# Design review: a nanobody against a Macrococcus XRE family regulator

The target is an XRE family transcriptional regulator from Macrococcus, and the sequence used here may be a single domain of it.

Target sequence: MDNAQIMAAIKYHRENLGYTSSEVADAIGYDVSKYSRLENNKQPILGSEMVSIAQLFNMTLDELIHIPTRKR

Starting nanobody (VHH, 118 residues): EVQLQASGGGLVQPGGSLRLSCAASGITVSDARMSWYRQAPGKQREVVATINTDGSTNYQDSVEGRFTISRDMAKNTVYLQMNSLKPEDTAVYFCNAIIIGGGILNYWGQGTQVTVSS

Backbone model:
Amino acid sequence: MDNAQIMAAIKYHRENLGYTSSEVADAIGYDVSKYSRLENNKQPILGSEMVSIAQLFNMTLDELIHIPTRKR
Amino acid sequence: EVQLQASGGGLVQPGGSLRLSCAASGITVSDARMSWYRQAPGKQREVVATINTDGSTNYQDSVEGRFTISRDMAKNTVYLQMNSLKPEDTAVYFCNAIIIGGGILNYWGQGTQVTVSS
């Protein structure tokens, strides 16, 4: 599983939960432009960043990195 | 000390209604993203309803139209009005508060049992 797949899943969950990019950025100590670079694959995500986002979303890391298949 | 006190659970027949309450102390509910979660035996905990700091709401598809999340600023309390209850709604319901401000503050209340059975 590569960084682009991880960020696609994180973006899916962020949007499904109704968080803005600014809220996620603030939660992990970044400005929104730095978070935008992560979400748009301009910079790889760190393990510590994934942990913080998982805590924000009330998800395990396994849930965070996978898009649910319930539509199929 | 932050406390979230969930109450209002009970036994109800299918088609019935319950209102859950989450009384908060140590935080102000309008400063937090407030959510109700539920967990049925043998299942993963799931988010049911959320009210954001700006007052906007989000619902799980299976409860939309039946459940309503609201808050009372004067009582510092969040509610979940549950109508048209089904056996599938049987679970322990938990109140959650998330506050973002250069980090994450994440608080959970004790669960309250909701049982929908004839």

The site is a patch of helices and adjoining loops. The starting binder's CDR3 isoleucines lie against target D26, A27 and L56, while R33 of its CDR1 meets target L17 and Y19. Binder Y37, R45, N96, N106 and W108 gather around target N58. Numbering runs sequentially along each chain and follows no antibody scheme.

All structures and binding effects described here are computed, and none has been measured. Each variant is made from, and compared with, the working design, meaning the best one so far.

## 1. I to V at position 100

Changing I to V at position 100, in CDR3, weakens predicted binding. The isoleucine rests against target D26, A27 and L56, whereas the valine variant cannot be placed reliably on the target. Valine keeps the branched shape but is one carbon smaller, so it may fall short of this helical surface.

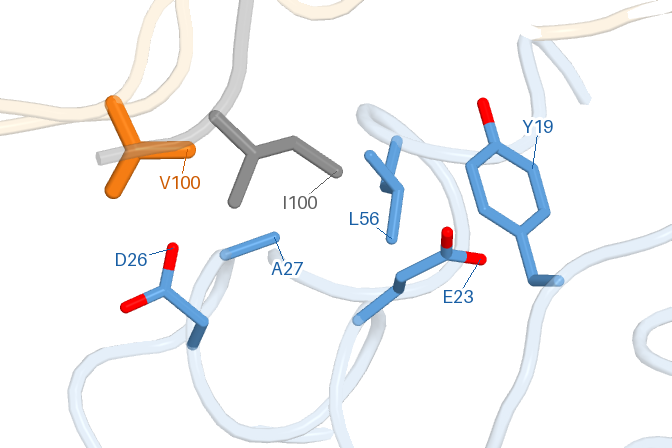
I to V at position 100, with the old side chain in gray, the new one in orange, and target Y19, E23, D26, A27 and L56 in blue. Each close-up shows one of several predicted models, with close polar atoms joined by dashes; the description keeps to bonds found in a majority of the models.

## 2. I to Y at position 104

With I to Y at position 104, also in CDR3, predicted binding is weaker. I104 makes nonpolar contact with target A27 and L56, and the tyrosine variant has no dependable modelled position. A rigid ring with a polar tip may fit poorly here.

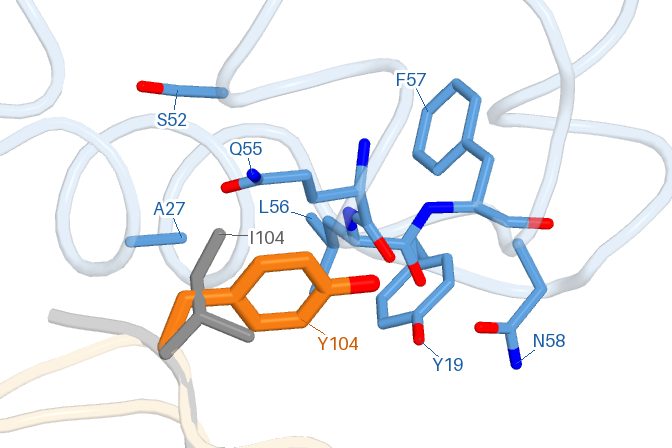
I to Y at position 104, laid onto the earlier design's pose, among target residues including A27, S52, Q55 and L56.

## 3. G to D at position 102

G to D at position 102 leaves predicted binding about the same. This CDR3 glycine only grazes target D26, and the aspartate makes no lasting contact, which suggests that its charge stays clear of the interface. The mutation is not kept.

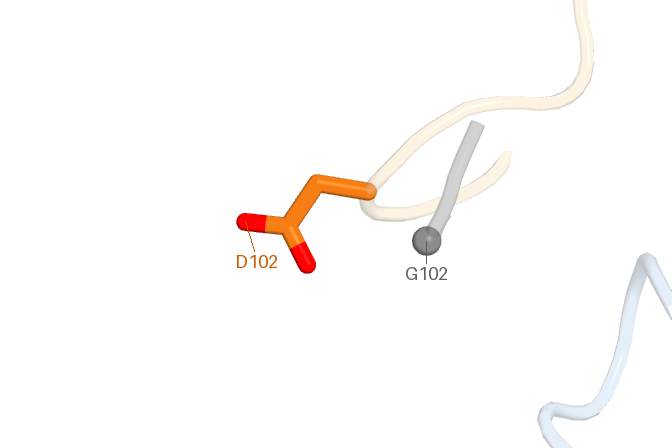
G to D at position 102, with the old binder laid onto the new pose and no target residue near enough to draw.

## 4. G to D at position 101

G to D at position 101, in CDR3, makes predicted binding stronger. Glycine and aspartate alike only brush target D26, and elsewhere binder R45 loses its hydrogen bond to the backbone of target N58. The contacts do not explain the gain, though replacing a flexible glycine might steady the loop. D101 enters the working design.

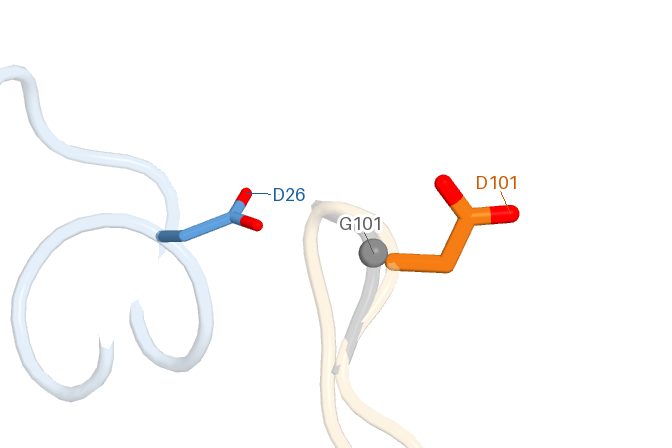
G to D at position 101, beside target D26.

## 5. I to V at position 100

On the design carrying D101, I to V at position 100 gives much weaker predicted binding. Here the isoleucine touches target E23 as well as D26, A27 and L56, and with valine the binding mode becomes uncertain. The neighbouring aspartate does not appear to make up for a shorter side chain.

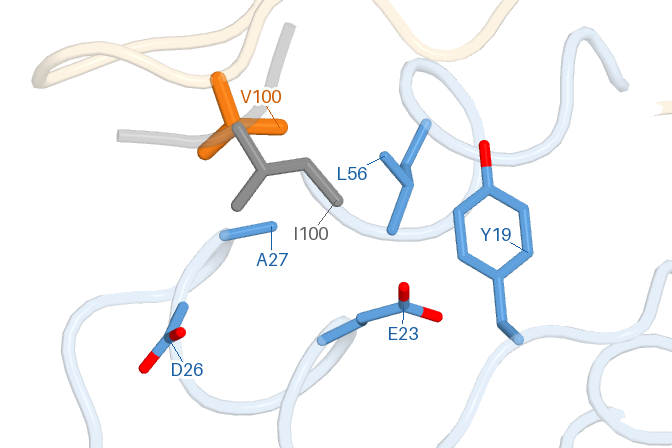
I to V at position 100, with target Y19, E23, D26, A27 and L56.

## 6. R to F at position 33

Mutating R to F at position 33, in CDR1, weakens predicted binding greatly. The arginine lies against target Y19 and hydrogen bonds to it and to the backbone of target L17. No trustworthy complex emerges with phenylalanine. Its ring offers packing surface but cannot form those hydrogen bonds, a likely reason for the loss.

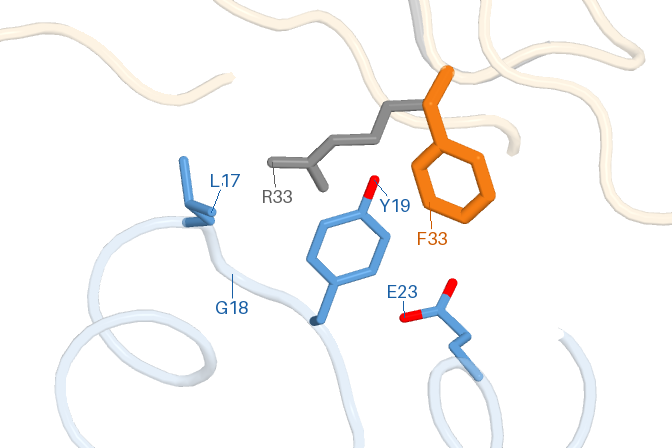
R to F at position 33, laid onto the earlier design's pose, with target L17, G18, Y19 and E23.

## 7. N to S at position 106

After N to S at position 106, in CDR3, predicted binding is far weaker. Binder N106 hydrogen bonds to target N58, and the serine variant's placement is unresolved. Serine is also polar, but it is shorter and probably cannot match the reach and geometry of the amide.

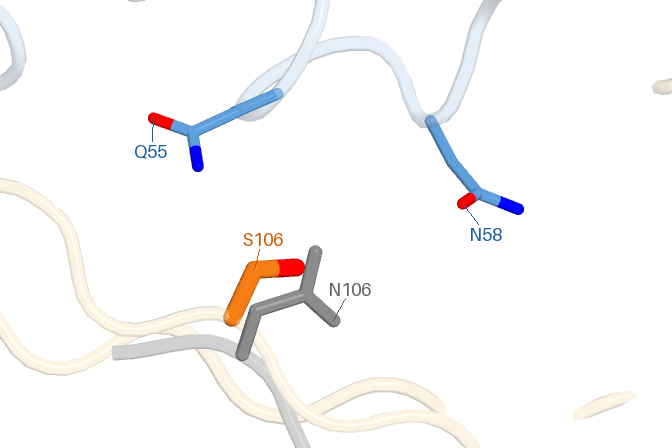
N to S at position 106, near target Q55 and N58.

## 8. R to T at position 33

R to T at position 33 yields much weaker predicted binding. The arginine engages target L17 and Y19, while the threonine variant has no well-defined position. Threonine can donate a hydrogen bond, but its hydroxyl sits close to its own backbone and presumably cannot span the gap.

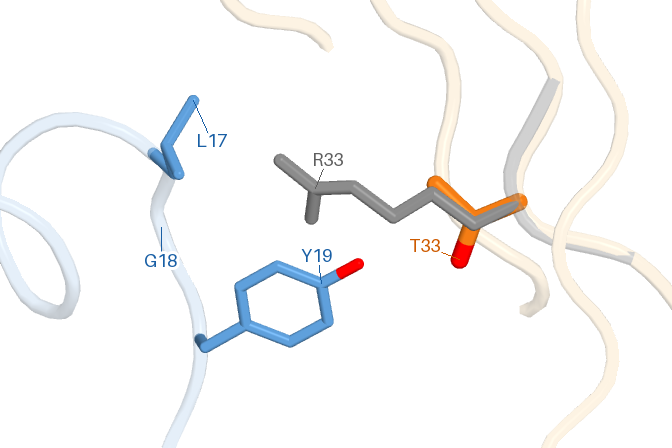
R to T at position 33, superposed on the earlier design's pose, with target L17, G18 and Y19.

## 9. I to T at position 104

With I to T at position 104, predicted binding weakens sharply. The isoleucine covers target A27 and L56, and the threonine complex is too uncertain for its contacts to be read. A smaller, more polar side chain is plausibly a poor partner for these nonpolar residues.

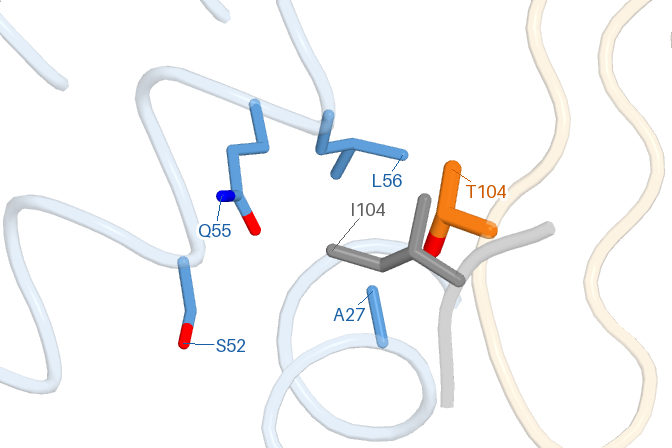
I to T at position 104, with target A27, S52, Q55 and L56.

## 10. R to L at position 33

R to L at position 33 makes predicted binding far weaker, and the variant finds no convincing placement. Leucine could mimic part of arginine's hydrocarbon stem against target Y19, but it has no polar group to offer that tyrosine or the backbone of target L17.

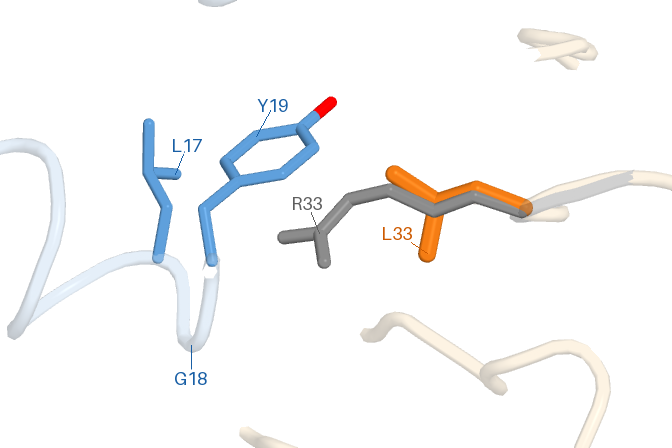
R to L at position 33, laid onto the earlier design's pose, beside target L17, G18 and Y19.

## 11. R to M at position 33

For R to M at position 33, predicted binding is much weaker. Methionine is long and flexible like arginine, yet no reliable arrangement replaces the contacts with target L17 and Y19. Together with the other substitutions here, this suggests that the position needs arginine's charged, hydrogen-bonding tip as well as its length. The working design still differs from the start only by D101.

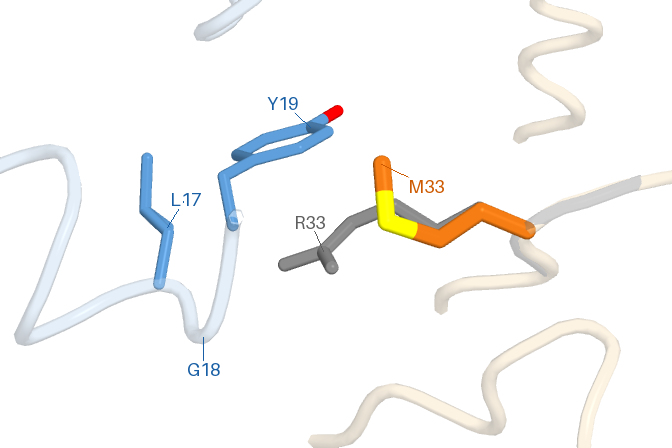
R to M at position 33, overlaid on the earlier design's pose, with target L17, G18 and Y19.

## 12. S to R at position 56

S to R at position 56, in CDR2, makes predicted binding much stronger. The serine has no consistent contact with the target, whereas the arginine forms a salt bridge with target E23 and a hydrogen bond to the backbone of target G18. A long, positive side chain suits an acidic residue near exposed loop backbone, and these contacts probably account for the gain.

Elsewhere, binder N58 settles against target G18. The backbone of binder G102 loses a hydrogen bond to target D26, and binder D54 comes close to the like charge of target E23, but any cost appears to be outweighed. R56 joins D101 in the working design.

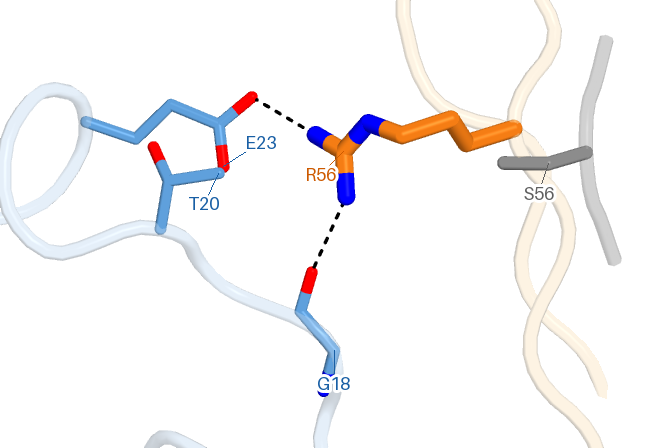
S to R at position 56, with target G18, T20 and E23.

## 13. R to F at position 33

With R56 in place, R to F at position 33 leaves predicted binding far weaker. This time the contacts can be read: the phenylalanine lies against target Y19 and E23, but the hydrogen bonds to target Y19 and the L17 backbone are gone. Packing alone seems unable to replace them.

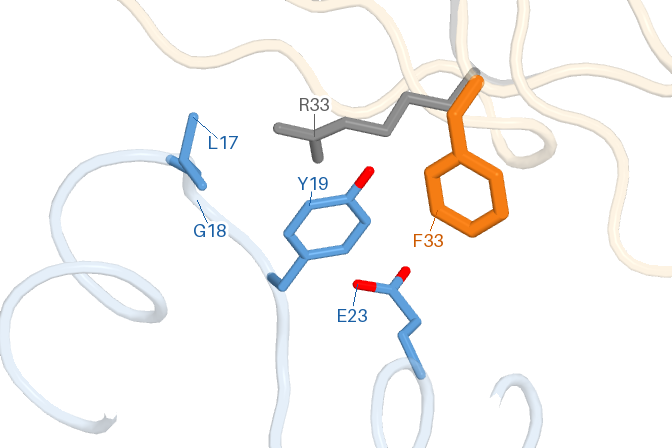
R to F at position 33, with target L17, G18, Y19 and E23.

## 14. I to M at position 104

Changing I to M at position 104 strengthens predicted binding. The isoleucine touches target A27, Q55 and L56, and the methionine exchanges A27 for S52 while keeping the others. Nearby, the backbone of binder G102 regains its hydrogen bond to target D26, binder G103 bonds backbone to backbone with that same residue, and binder N106 bonds to the backbone of target Q55.

Unlike tyrosine or threonine, methionine is nonpolar, unbranched and flexible, which may let it cover the surface while the loop seats more closely. M104 is carried forward with R56 and D101.

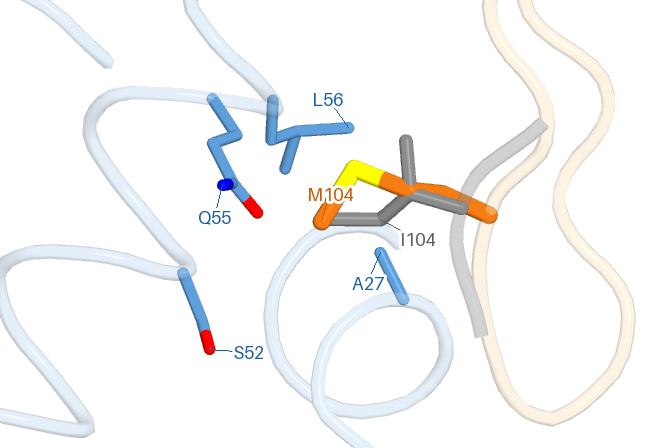
I to M at position 104, with target A27, S52, Q55 and L56.

## 15. I to V at position 100

On the design carrying M104, I to V at position 100 makes predicted binding much weaker. I100 still sits against target D26, A27 and L56, and the valine variant again lacks a settled position. The same direction of effect in three backgrounds suggests that isoleucine's extra carbon fills space that matters.

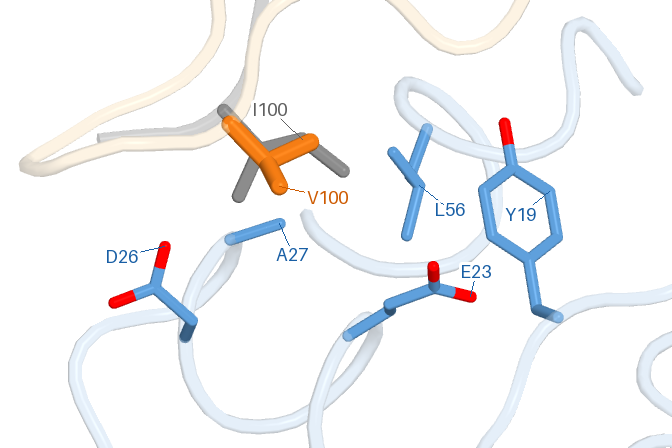
I to V at position 100, among target Y19, E23, D26, A27 and L56.

## 16. R to F at position 33

In the same background, R to F at position 33 greatly weakens predicted binding. The ring rests on target Y19 and E23 without arginine's hydrogen bonds to L17 and Y19. Binder I98 gains contact with target L56, but binder G103 and N106 lose their hydrogen bonds to the backbones of target D26 and Q55, respectively. R33 may therefore also help hold CDR3 in place on the target.

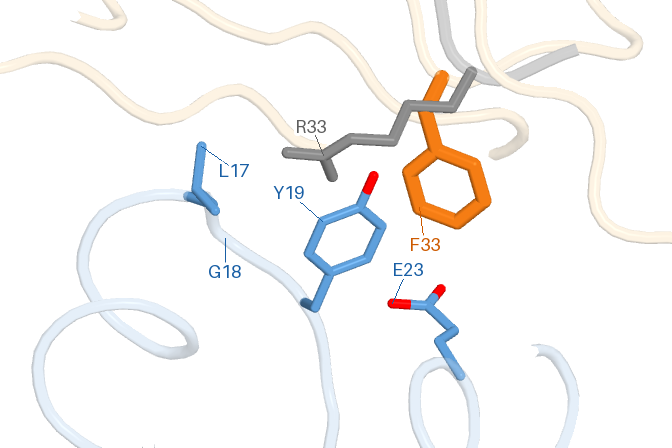
R to F at position 33, beside target L17, G18, Y19 and E23.

## 17. D to G at position 54

D to G at position 54, in CDR2, results in far weaker predicted binding. The aspartate sits near the negative charge of target E23, so removing it might be expected to help, yet the glycine variant cannot be positioned with confidence. The contacts do not explain this. The aspartate may support the loop shape that presents R56, or glycine may leave the loop too mobile. D54 stays.

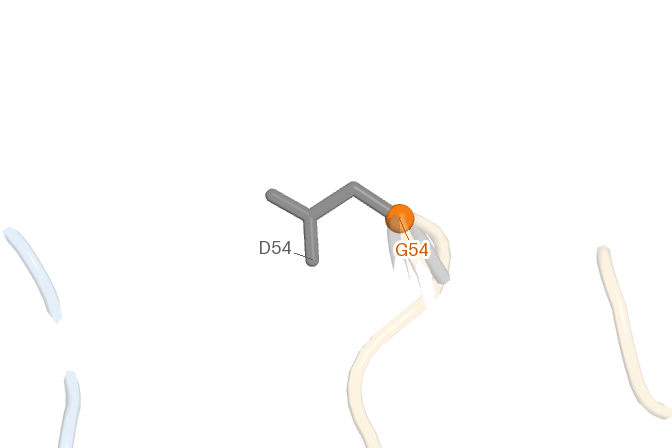
D to G at position 54, laid onto the earlier design's pose, with no target residue close enough to draw.

## The final design and what the target favors

The best design carries S to R at position 56, G to D at position 101 and I to M at position 104. Its predicted binding is much stronger than that of the starting nanobody, and its interface is modelled with confidence.

Final sequence: EVQLQASGGGLVQPGGSLRLSCAASGITVSDARMSWYRQAPGKQREVVATINTDGRTNYQDSVEGRFTISRDMAKNTVYLQMNSLKPEDTAVYFCNAIIIDGGMLNYWGQGTQVTVSS

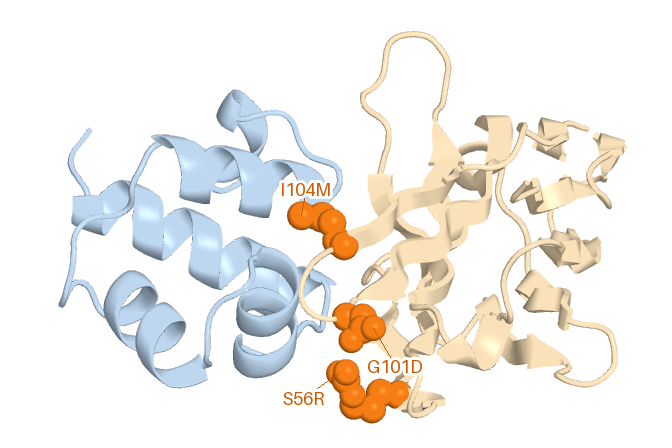
The whole final complex, with the target in pale blue, the binder in pale orange and the side chains that differ from the start as orange spheres.

Along the target's stretch from L17 to E23, the predictions favor long, positive hydrogen-bond donors. Arginine at binder position 33 engages target Y19 and the L17 backbone, and arginine at position 56 reaches target E23 and the G18 backbone. Around target L56 they favor nonpolar side chains of particular size and shape, namely isoleucine at binder position 100 and methionine at 104. Between these, aspartate is preferred to glycine at 101 for reasons that remain unclear, and the backbones of G102 and G103 bond to target D26.

At target N58, the predictions favor asparagine over serine at binder position 106. Binder Y37, N96 and W108 also contact that residue, though no variant tests their contribution.

The predictions argue against replacing binder R33 with F, T, L or M, shortening I100 to V or N106 to S, and placing Y or T at position 104. They also disfavor glycine at position 54, even though it removes an apparent charge conflict.